The surface this binder covers is formed mainly by two helices of a carboxyltransferase domain-containing protein from Verrucomicrobiota. One offers leucine and isoleucine side chains, and the other presents a tryptophan among charged and polar neighbors. The binder, a 64-residue miniprotein, lays a helix and a strand across them. Nothing here has been tested at the bench: all structures and all changes in binding come from computation.

Target sequence: MQLNVTGAGFLTTIQDFGRVGFRQFGVSSGGALDRHALRIANLLAGNEENTAGLEITHGNVRVRFNDERIICWCGGDYDVQIGTRLIPAGHSTLVSASDDLSISGPRHGCRGWLAISGGINVATVLDSRSTDLRGNFGGLDGRALRDGDIVPLSENSERTNVWIDNLRMERIAQWSAPQT

Starting binder sequence: SRLARLAREELPRRLRALQRFVRRNPGDSFELPYIEPDTGELLHFRVDPDARIRKFNADGEEIQ

Predicted structure:
């Protein structure tokens, strides 16, 4: 289960809420610059609030999943699309394995936060999955994402799968008239 | 059907989680999509900063 980074954008990192309680050991807390935005995106994606997601500073980000996921994004005034379909901030959205999710902008604001159901499943370092760019640790190899990166995802929960199954009916209804 | 029953149970759980969140963190409104299992209609349930839930059709019009 994975996220494929076909376009990494200007500066995209893996973040959760960071490393609380390690500052006295010379370790910055880090984490999402706007924890509230990440928290909201996580709840709308069906995750626990501190689940690791993507922090995006300018586009153009393009990603693809190898299975079905619920996503939500929050933050600056980005253009987020699946194909030609615009995805508003704060809206839970089903993404299929055949979809390309693109994030461009922003027109306003600075950063965006993308939550993916199940969450990003990179190793924890000092109780966090956050990327520390200065220290070169956490996230994916302690660095920003690059084009061609493969980011591991956790399995969707059973409750998330129920919700995915419900939203899949929308895609069928848009292409065919009869309902079951 | 089983899928319809499970979906009807999951929606209120997610709406309540959002209501609890907005009561602790008043701010913007948030929306959950839902496919009505009997009709196939796309609905959006919005949780407002005062924790009220409003229902919208696919065209963005508030409905009962």
């Amino acid at each position: 289960m994975q996220l494929n980074v076909t376009g990494a954008g200007f500066l995209t990192t893996i973040q959760d809420f960071g490393r609380v309680g390690f500052r006295q050991f010379g370790v910055s807390s880090g984490g999402a610059l706007d924890r509230h935005a990440l928290r909201i995106a996580n709840l709308l994606a069906g995750n626990e609030e501190n689940t690791a997601g993507l922090e995006i500073t300018h586009g153009n980000v393009r990603v693809r999943f190898n299975d079905e996921r619920i996503i939500c994004w929050c933050g600056g005034d980005y253009d987020v699309q699946i194909g030609t379909r615009l995805i508003p901030a704060g809206h839970s959205t089903l993404v299929s394995a055949s979809d390309d999710l693109s994030i461009s902008g922003p027109r306003h604001g600075c950063r965006g936060w993308l939550a993916i159901s199940g969450g990003i499943n990179v190793a924890t370092v000092l109780d966090s999955r956050s990327t520390d760019l200065r220290g070169n640790f956490g996230g994916l190899d302690g660095r920003a994402l690059r084009d061609g990166d493969i980011v591991p995802l956790s399995e969707n929960s059973e409750r998330t799968n129920v919700w995915i199954d419900n939203l899949r009916m929308e895609r069928i209804a848009q292409w065919s008239a009869p309902q079951t | 059907s089983r899928l319809a029953r499970l979906a009807r149970e999951e929606l209120p759980r997610r709406l309540r989680a959002l209501q609890r969140f907005v009561r602790r963190n008043p701010g913007d409104s948030f929306e959950l999509p839902y496919i009505e299992p009997d009709t196939g209609e796309l609905l959006h349930f919005r949780v407002d900063p005062d924790a009220r839930i409003r229902k919208f059709n696919a065209d963005g019009e508030e409905i009962q």

On the binder's first helix, L6 meets target V162, R14 lies against target W163, and F21 rests among target H36, R39, I40 and L43. On its first strand, F30 covers target I40 and L44, L32 touches W163, and E31 makes a backbone hydrogen bond with target G90. Each round edits the reference, meaning the best design so far, and is judged against it. Edited positions always belong to the binder.

Round 1 combines F21->L with N25->P, and predicted binding is much weaker. In the reference, F21 spreads its ring over the target helix around I40, while N25, in the following loop, touches target H36. The variant has no reliable pose. Leucine may cover too little surface, or proline may constrain the loop, and the pair cannot tell us which.

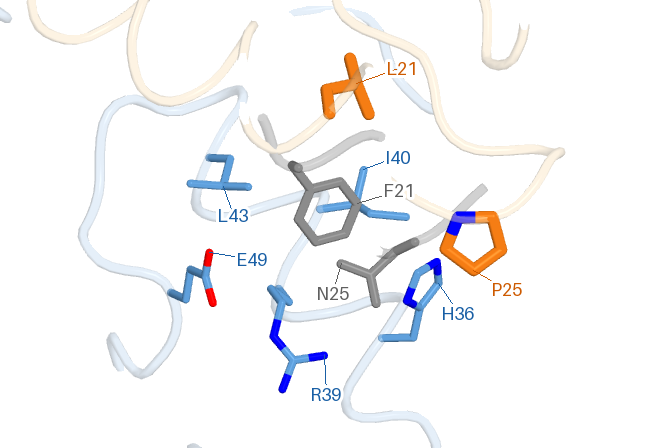
F21->L and N25->P overlaid on the reference pose near target H36, R39, I40 and L43, with old side chains gray, new ones orange and target residues blue. The close-ups each come from a single predicted structure, whose polar contacts are dashed; the text follows the consensus of the predictions, so the two can differ.

In round 2, A7->S and R14->W are computed to be highly unfavorable. Both sit on the first helix, where A7 touches target N166 and R14 leans on target W163. The model cannot place this variant with confidence. Arginine can lay its flat, charged tip against an aromatic ring, an arrangement that a bulky tryptophan may not reproduce, though the serine could also contribute.

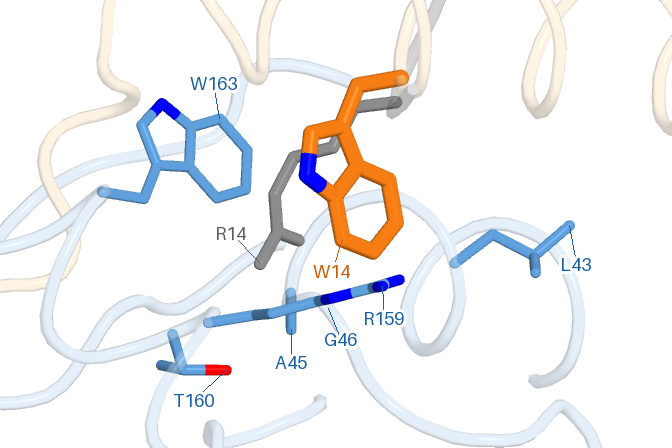
R14->W overlaid on the reference pose, with target L43, R159, T160 and W163.

Round 3 tries I35->H, which leaves predicted binding essentially unchanged. Like isoleucine, histidine at this strand position touches target M169 and E170 and bonds through its backbone to N166. It adds hydrogen bonds to the backbone of N166 and E170, and binder E10, L11 and Y34 gain contact with W163. These extra contacts bring no clear benefit, so I35 stays.

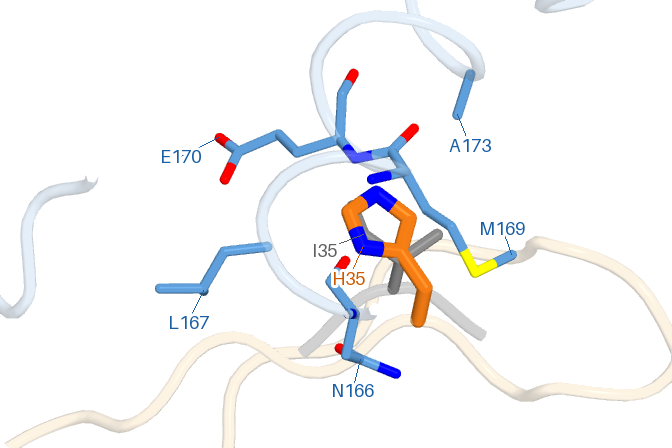
I35->H beside target N166, M169 and E170.

Round 4 pairs R14->S with F30->T and is predicted to diminish binding sharply. R14 normally covers target W163, and F30 covers I40 and L44. No dependable pose emerges with small polar residues in their place, plausibly because both hydrophobic patches lose cover at once.

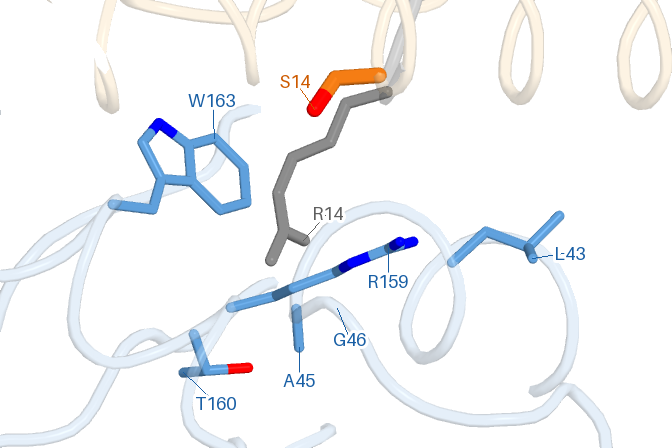
R14->S overlaid on the reference pose, near target L43, T160 and W163.

With R14->K alone in round 5, predicted binding is far weaker. The arginine's contact with target W163 gives way to a complex the model cannot settle on. Lysine keeps the positive charge and much of the length, so charge alone is evidently insufficient. The likely missing feature is arginine's planar guanidinium group, with its several hydrogen-bond donors.

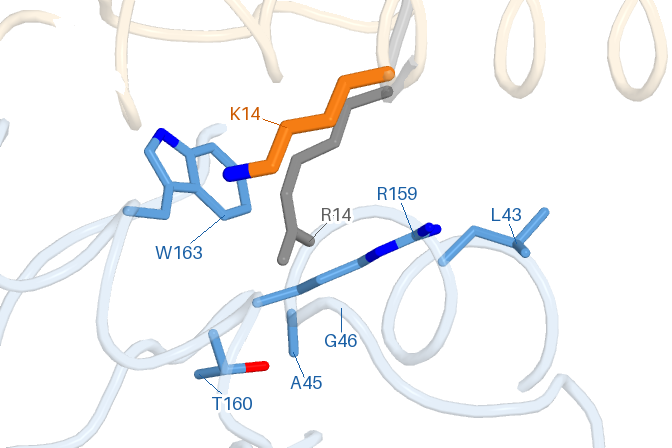
R14->K overlaid on the reference pose, near target R159, T160 and W163.

The edits of round 6, F21->W and E31->D, are computed to be strongly unfavorable. F21 sits against target R39, I40 and L43, while E31 bonds to G90 through its backbone and also hydrogen-bonds to H91. The variant's placement is uncertain. Tryptophan could be too large for its site, and aspartate is both shorter than glutamate and less suited to a strand.

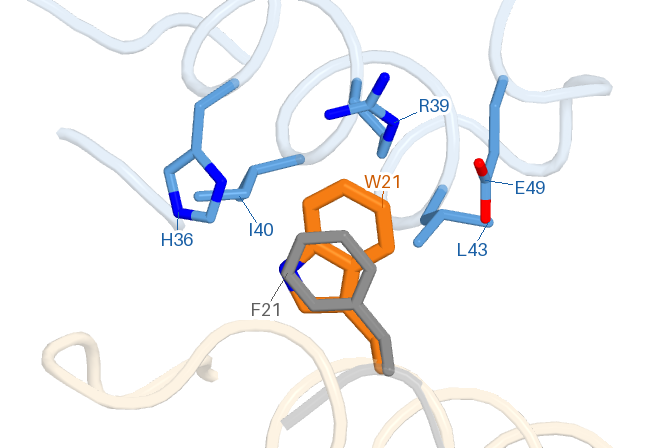
F21->W overlaid on the reference pose, among target H36, R39, I40 and L43.

Round 7 introduces L3->R and D28->H, which are predicted to boost binding greatly. Near the start of the helix, L3 only grazes target D165, whereas R3 forms a salt bridge with it. In the loop before the strand, D28 has no lasting partner, whereas H28 hydrogen-bonds to target W175 and nestles against W175 and P178.

The pose shifts as well. Binder R2 pairs with target E158, and L6 reaches E158 and R159, while A7 leaves N166, L18 leaves L44 and E31 stops resting on H91. New anchors at opposite ends of the helix probably outweigh these losses, although neither edit can take the credit alone. Both enter the reference.

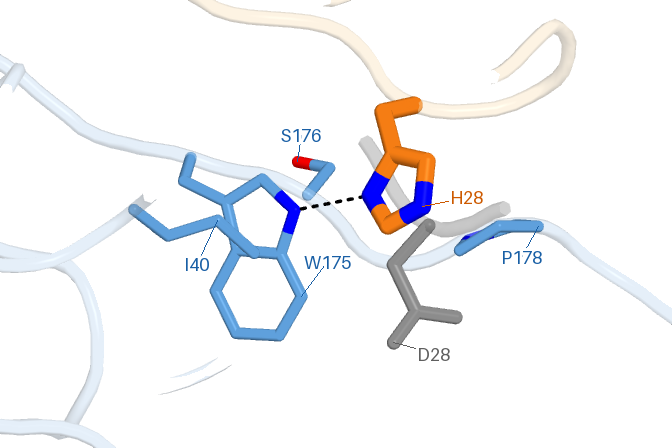
D28->H with target I40, W175, S176 and P178.

For A4->S and F45->Y in round 8, predicted binding is stronger. Neither position, one on the first helix and one on the second strand, holds a steady target contact before or after. The only contact change is the loss of a backbone hydrogen bond from binder P33 to target N166, so the interface does not explain the gain. Both edits are carried forward.

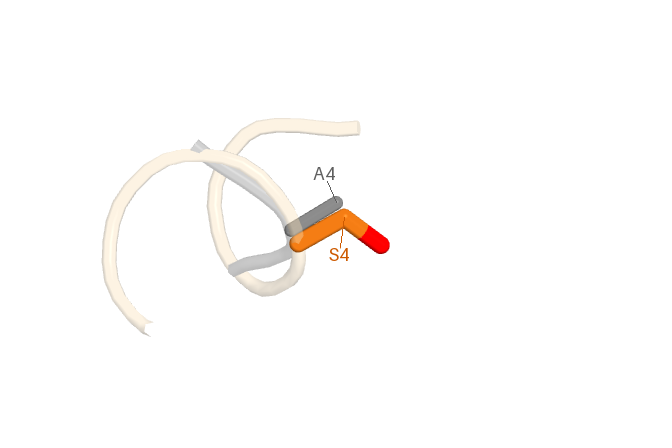
A4->S, with no target residue close enough to be drawn.

Round 9 makes E9->A and R14->L, a pair computed to be very unfavorable. In the current reference, E9 on the helix forms a salt bridge with target R159, and R14 still lies against W163. The variant finds no convincing pose. Alanine cannot keep the charge pair, and leucine lacks arginine's reach and polar tip, so either could be responsible.

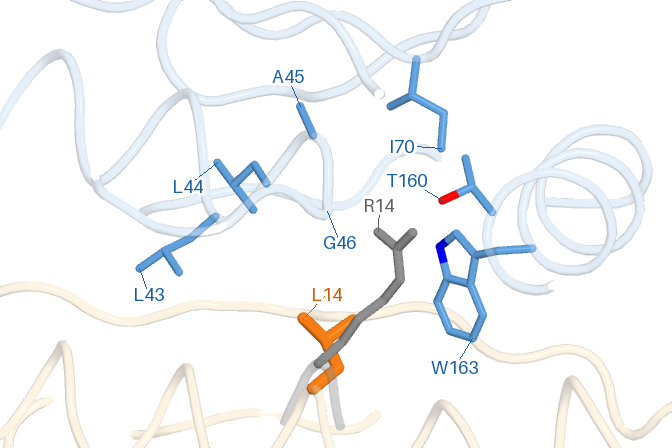
R14->L overlaid on the reference pose, near target L43, L44, I70 and W163.

In round 10, R2->K and E9->D are predicted to diminish binding severely. K2 keeps the salt bridge that R2 makes with target E158, but D9 loses the hold that E9 has on R159. The pose moves, and binder H28 comes away from W175 and P178. Aspartate may simply be too short, though its effect is not separated from that of the lysine.

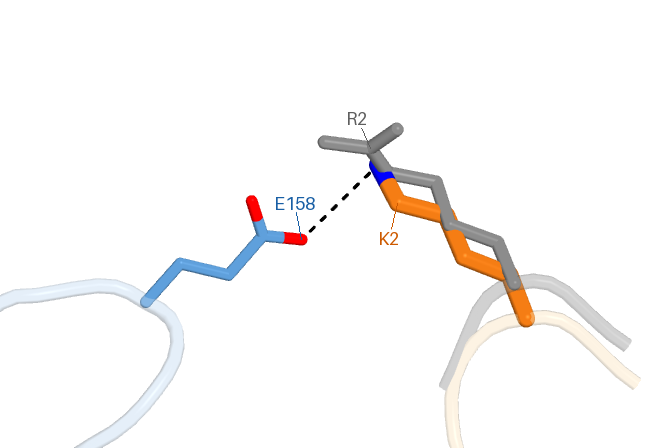
R2->K next to target E158.

Round 11 removes a side chain with F30->G, and predicted binding is weaker. The phenylalanine lies against target I40, L44 and, in the reference pose, W175, while glycine just brushes L44 and G90. The binder shifts and recovers some starting contacts, including the backbone bond from E31 to target G90, but R2 and L6 lose their grip around E158. The ring seems to help hold the newer pose, and F30 stays.

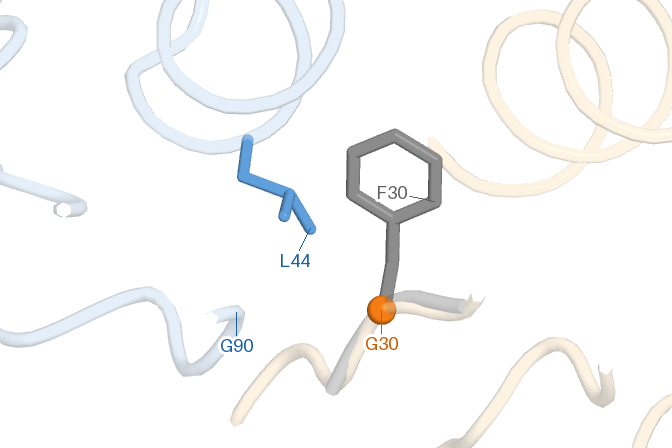
F30->G near target L44 and G90, with the old binder laid onto the new pose.

R13->K, in round 12, is computed to be markedly unfavorable. At this stage R13, on the helix, has no steady target contact, whereas K13 puts its positive charge near target R159. Repulsion is a possible cause, but arginine carries the same charge and sat near R159 in the starting design, so the contacts only partly account for so large an effect.

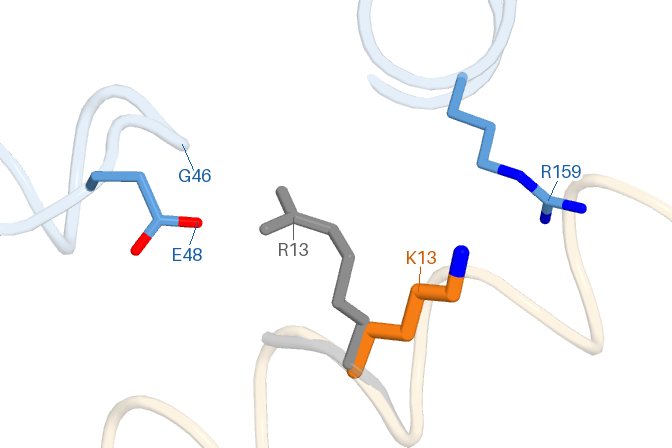
R13->K near target G46, E48 and R159.

After F21->K and H28->R in round 13, predicted binding is much weaker. The reference sets F21 against target R39, I40 and L43, and H28 against W175 and P178. No trustworthy pose remains. Lysine would bring a positive charge to a largely hydrophobic site beside R39, and arginine may not fit where the compact histidine ring does.

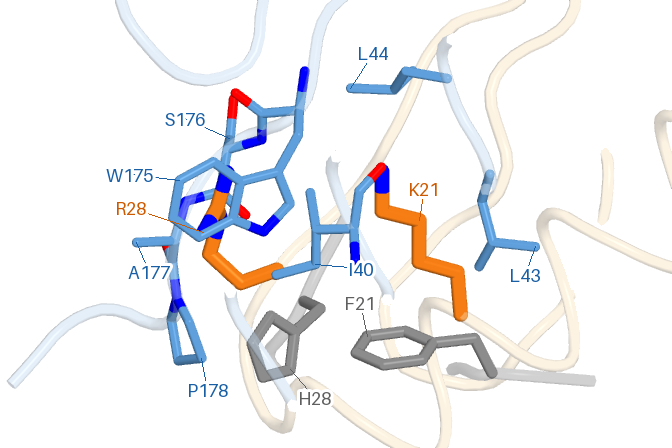
H28->R and F21->K overlaid on the reference pose, with target I40, L43, W175 and P178.

Round 14 tests A7->L, and the edit is predicted to boost binding. The alanine hardly reaches target V162, while leucine extends from the helix to V162, W163 and N166. It appears to fill spare room between the binder and target helices, burying nonpolar surface without costing contacts elsewhere. Because it comes alone, the gain belongs to this edit, and L7 joins the reference.

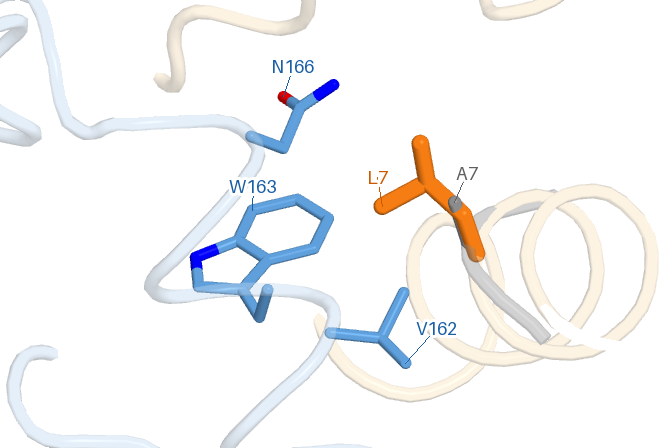
A7->L against target V162, W163 and N166.

In round 15, R14->F is computed to be highly unfavorable. Phenylalanine keeps the arginine's contact with target W163 and adds L43. However, binder E10 and L11 lose W163, and L6 loses R159. The rigid ring may displace the neighboring turns of the helix, a reminder to look beyond the edited residue when judging a new contact.

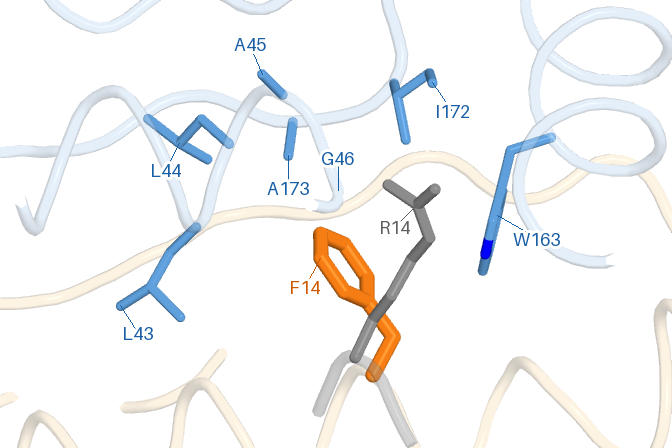
R14->F among target L43, L44, W163 and I172.

Round 16 brings L6->Q and L32->K, for which predicted binding is far weaker. From the helix, L6 lies along target E158, R159 and V162, and from the strand, L32 meets W163. The model gives no firm placement for the variant. Both edits put polar groups where leucine covers the target, which probably makes burial costly, but their shares are unknown.

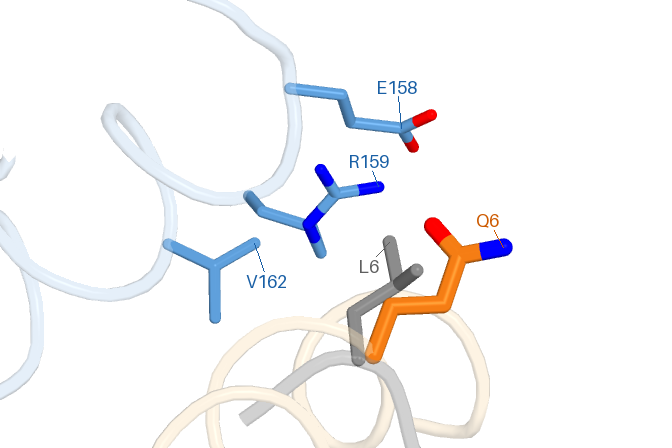
L6->Q overlaid on the reference pose, beside target E158, R159 and V162.

Together, R14->I and I35->N in round 17 are predicted to diminish binding substantially. I14 still touches target W163, and N35 keeps the backbone bond to N166 while adding contact with M169. Binder P33 gains a backbone bond to N166, but Y34 loses W163. These modest changes do not fully explain the drop. The earlier single edits at position 14 make the loss of arginine the likelier cause.

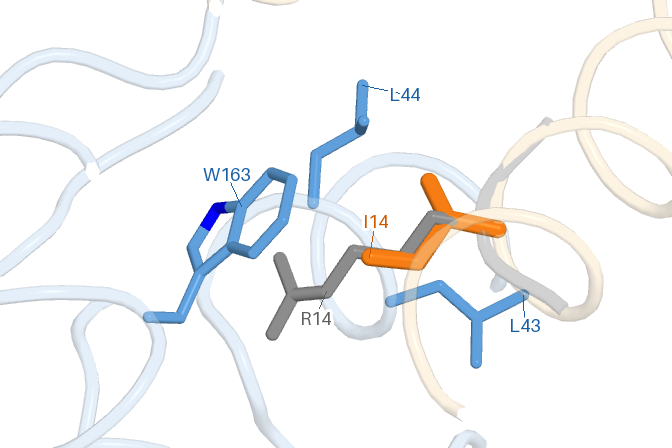
R14->I near target L43, L44 and W163, with the old binder laid onto the new pose.

Round 18 adds a hydroxyl with F30->Y, and predicted binding is much weaker. Tyrosine keeps target I40 and L44 but trades W175 for G90. As the pose shifts, binder H28 loses its hydrogen bond to W175, L6 leaves R159, and L18 moves from L43 to L44. New contacts from I35 to N166 and E170 do not compensate. With glycine also unfavorable, this site seems to suit a ring of phenylalanine's size without a polar tip.

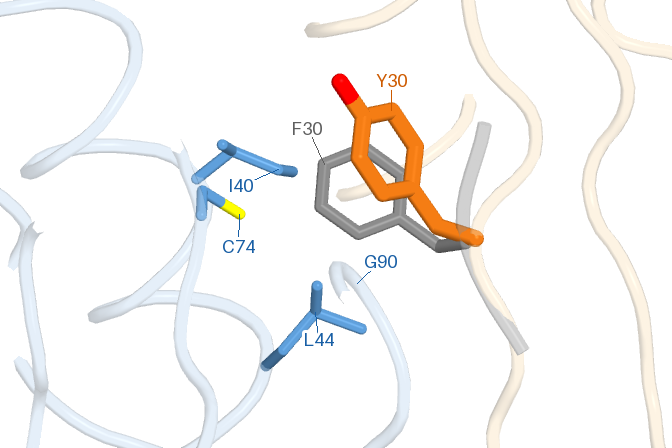
F30->Y near target I40, L44, C74 and G90, with the old binder laid onto the new pose.

The best design is the reference from round 14, which carries L3->R, A4->S, A7->L, D28->H and F45->Y. Its predicted binding is far stronger than that of the start, and its interface is modelled with confidence.

Final binder sequence: SRRSRLLREELPRRLRALQRFVRRNPGHSFELPYIEPDTGELLHYRVDPDARIRKFNADGEEIQ

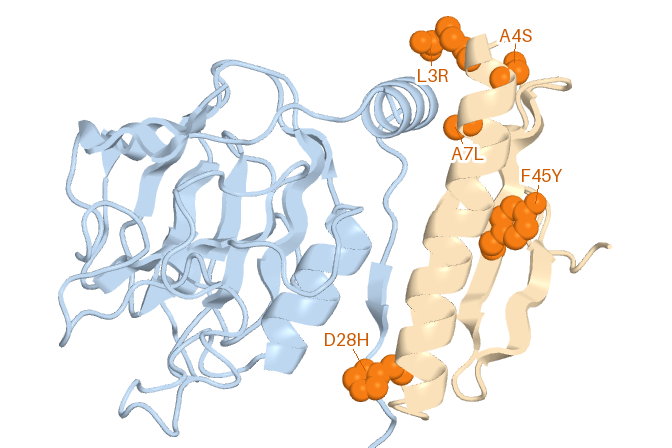
The whole final complex, with the target pale blue, the binder pale orange and side chains that differ from the start as orange spheres.

The predictions favor a binder that surrounds target W163, here with L7, E10, L11, R14, L32 and Y34. Position 14 should be arginine, since every variant that replaces it fares much worse, even with lysine or phenylalanine as the only edit. Position 7 prefers leucine to alanine, and leucines at 6 and 32 are worth keeping. Over target I40, L43 and L44, the predictions favor phenylalanine at binder positions 30 and 21, although 21 is only ever changed alongside another residue.

Around this core, the favored design pairs binder R2 and R3 with target E158 and D165, keeps glutamate at 9 and arginine at 13 near target R159, and sets H28 against W175 and P178. Its strand makes backbone hydrogen bonds from S29 and E31 to target S176 and Q174, while position 35 bonds through its backbone and tolerated histidine when tried. The predictions argue against polar groups at the hydrophobic anchors, against edits that pull the binder away from W175 or E158, and against assuming that a similar side chain, such as lysine for arginine or tyrosine for phenylalanine, is a safe substitute.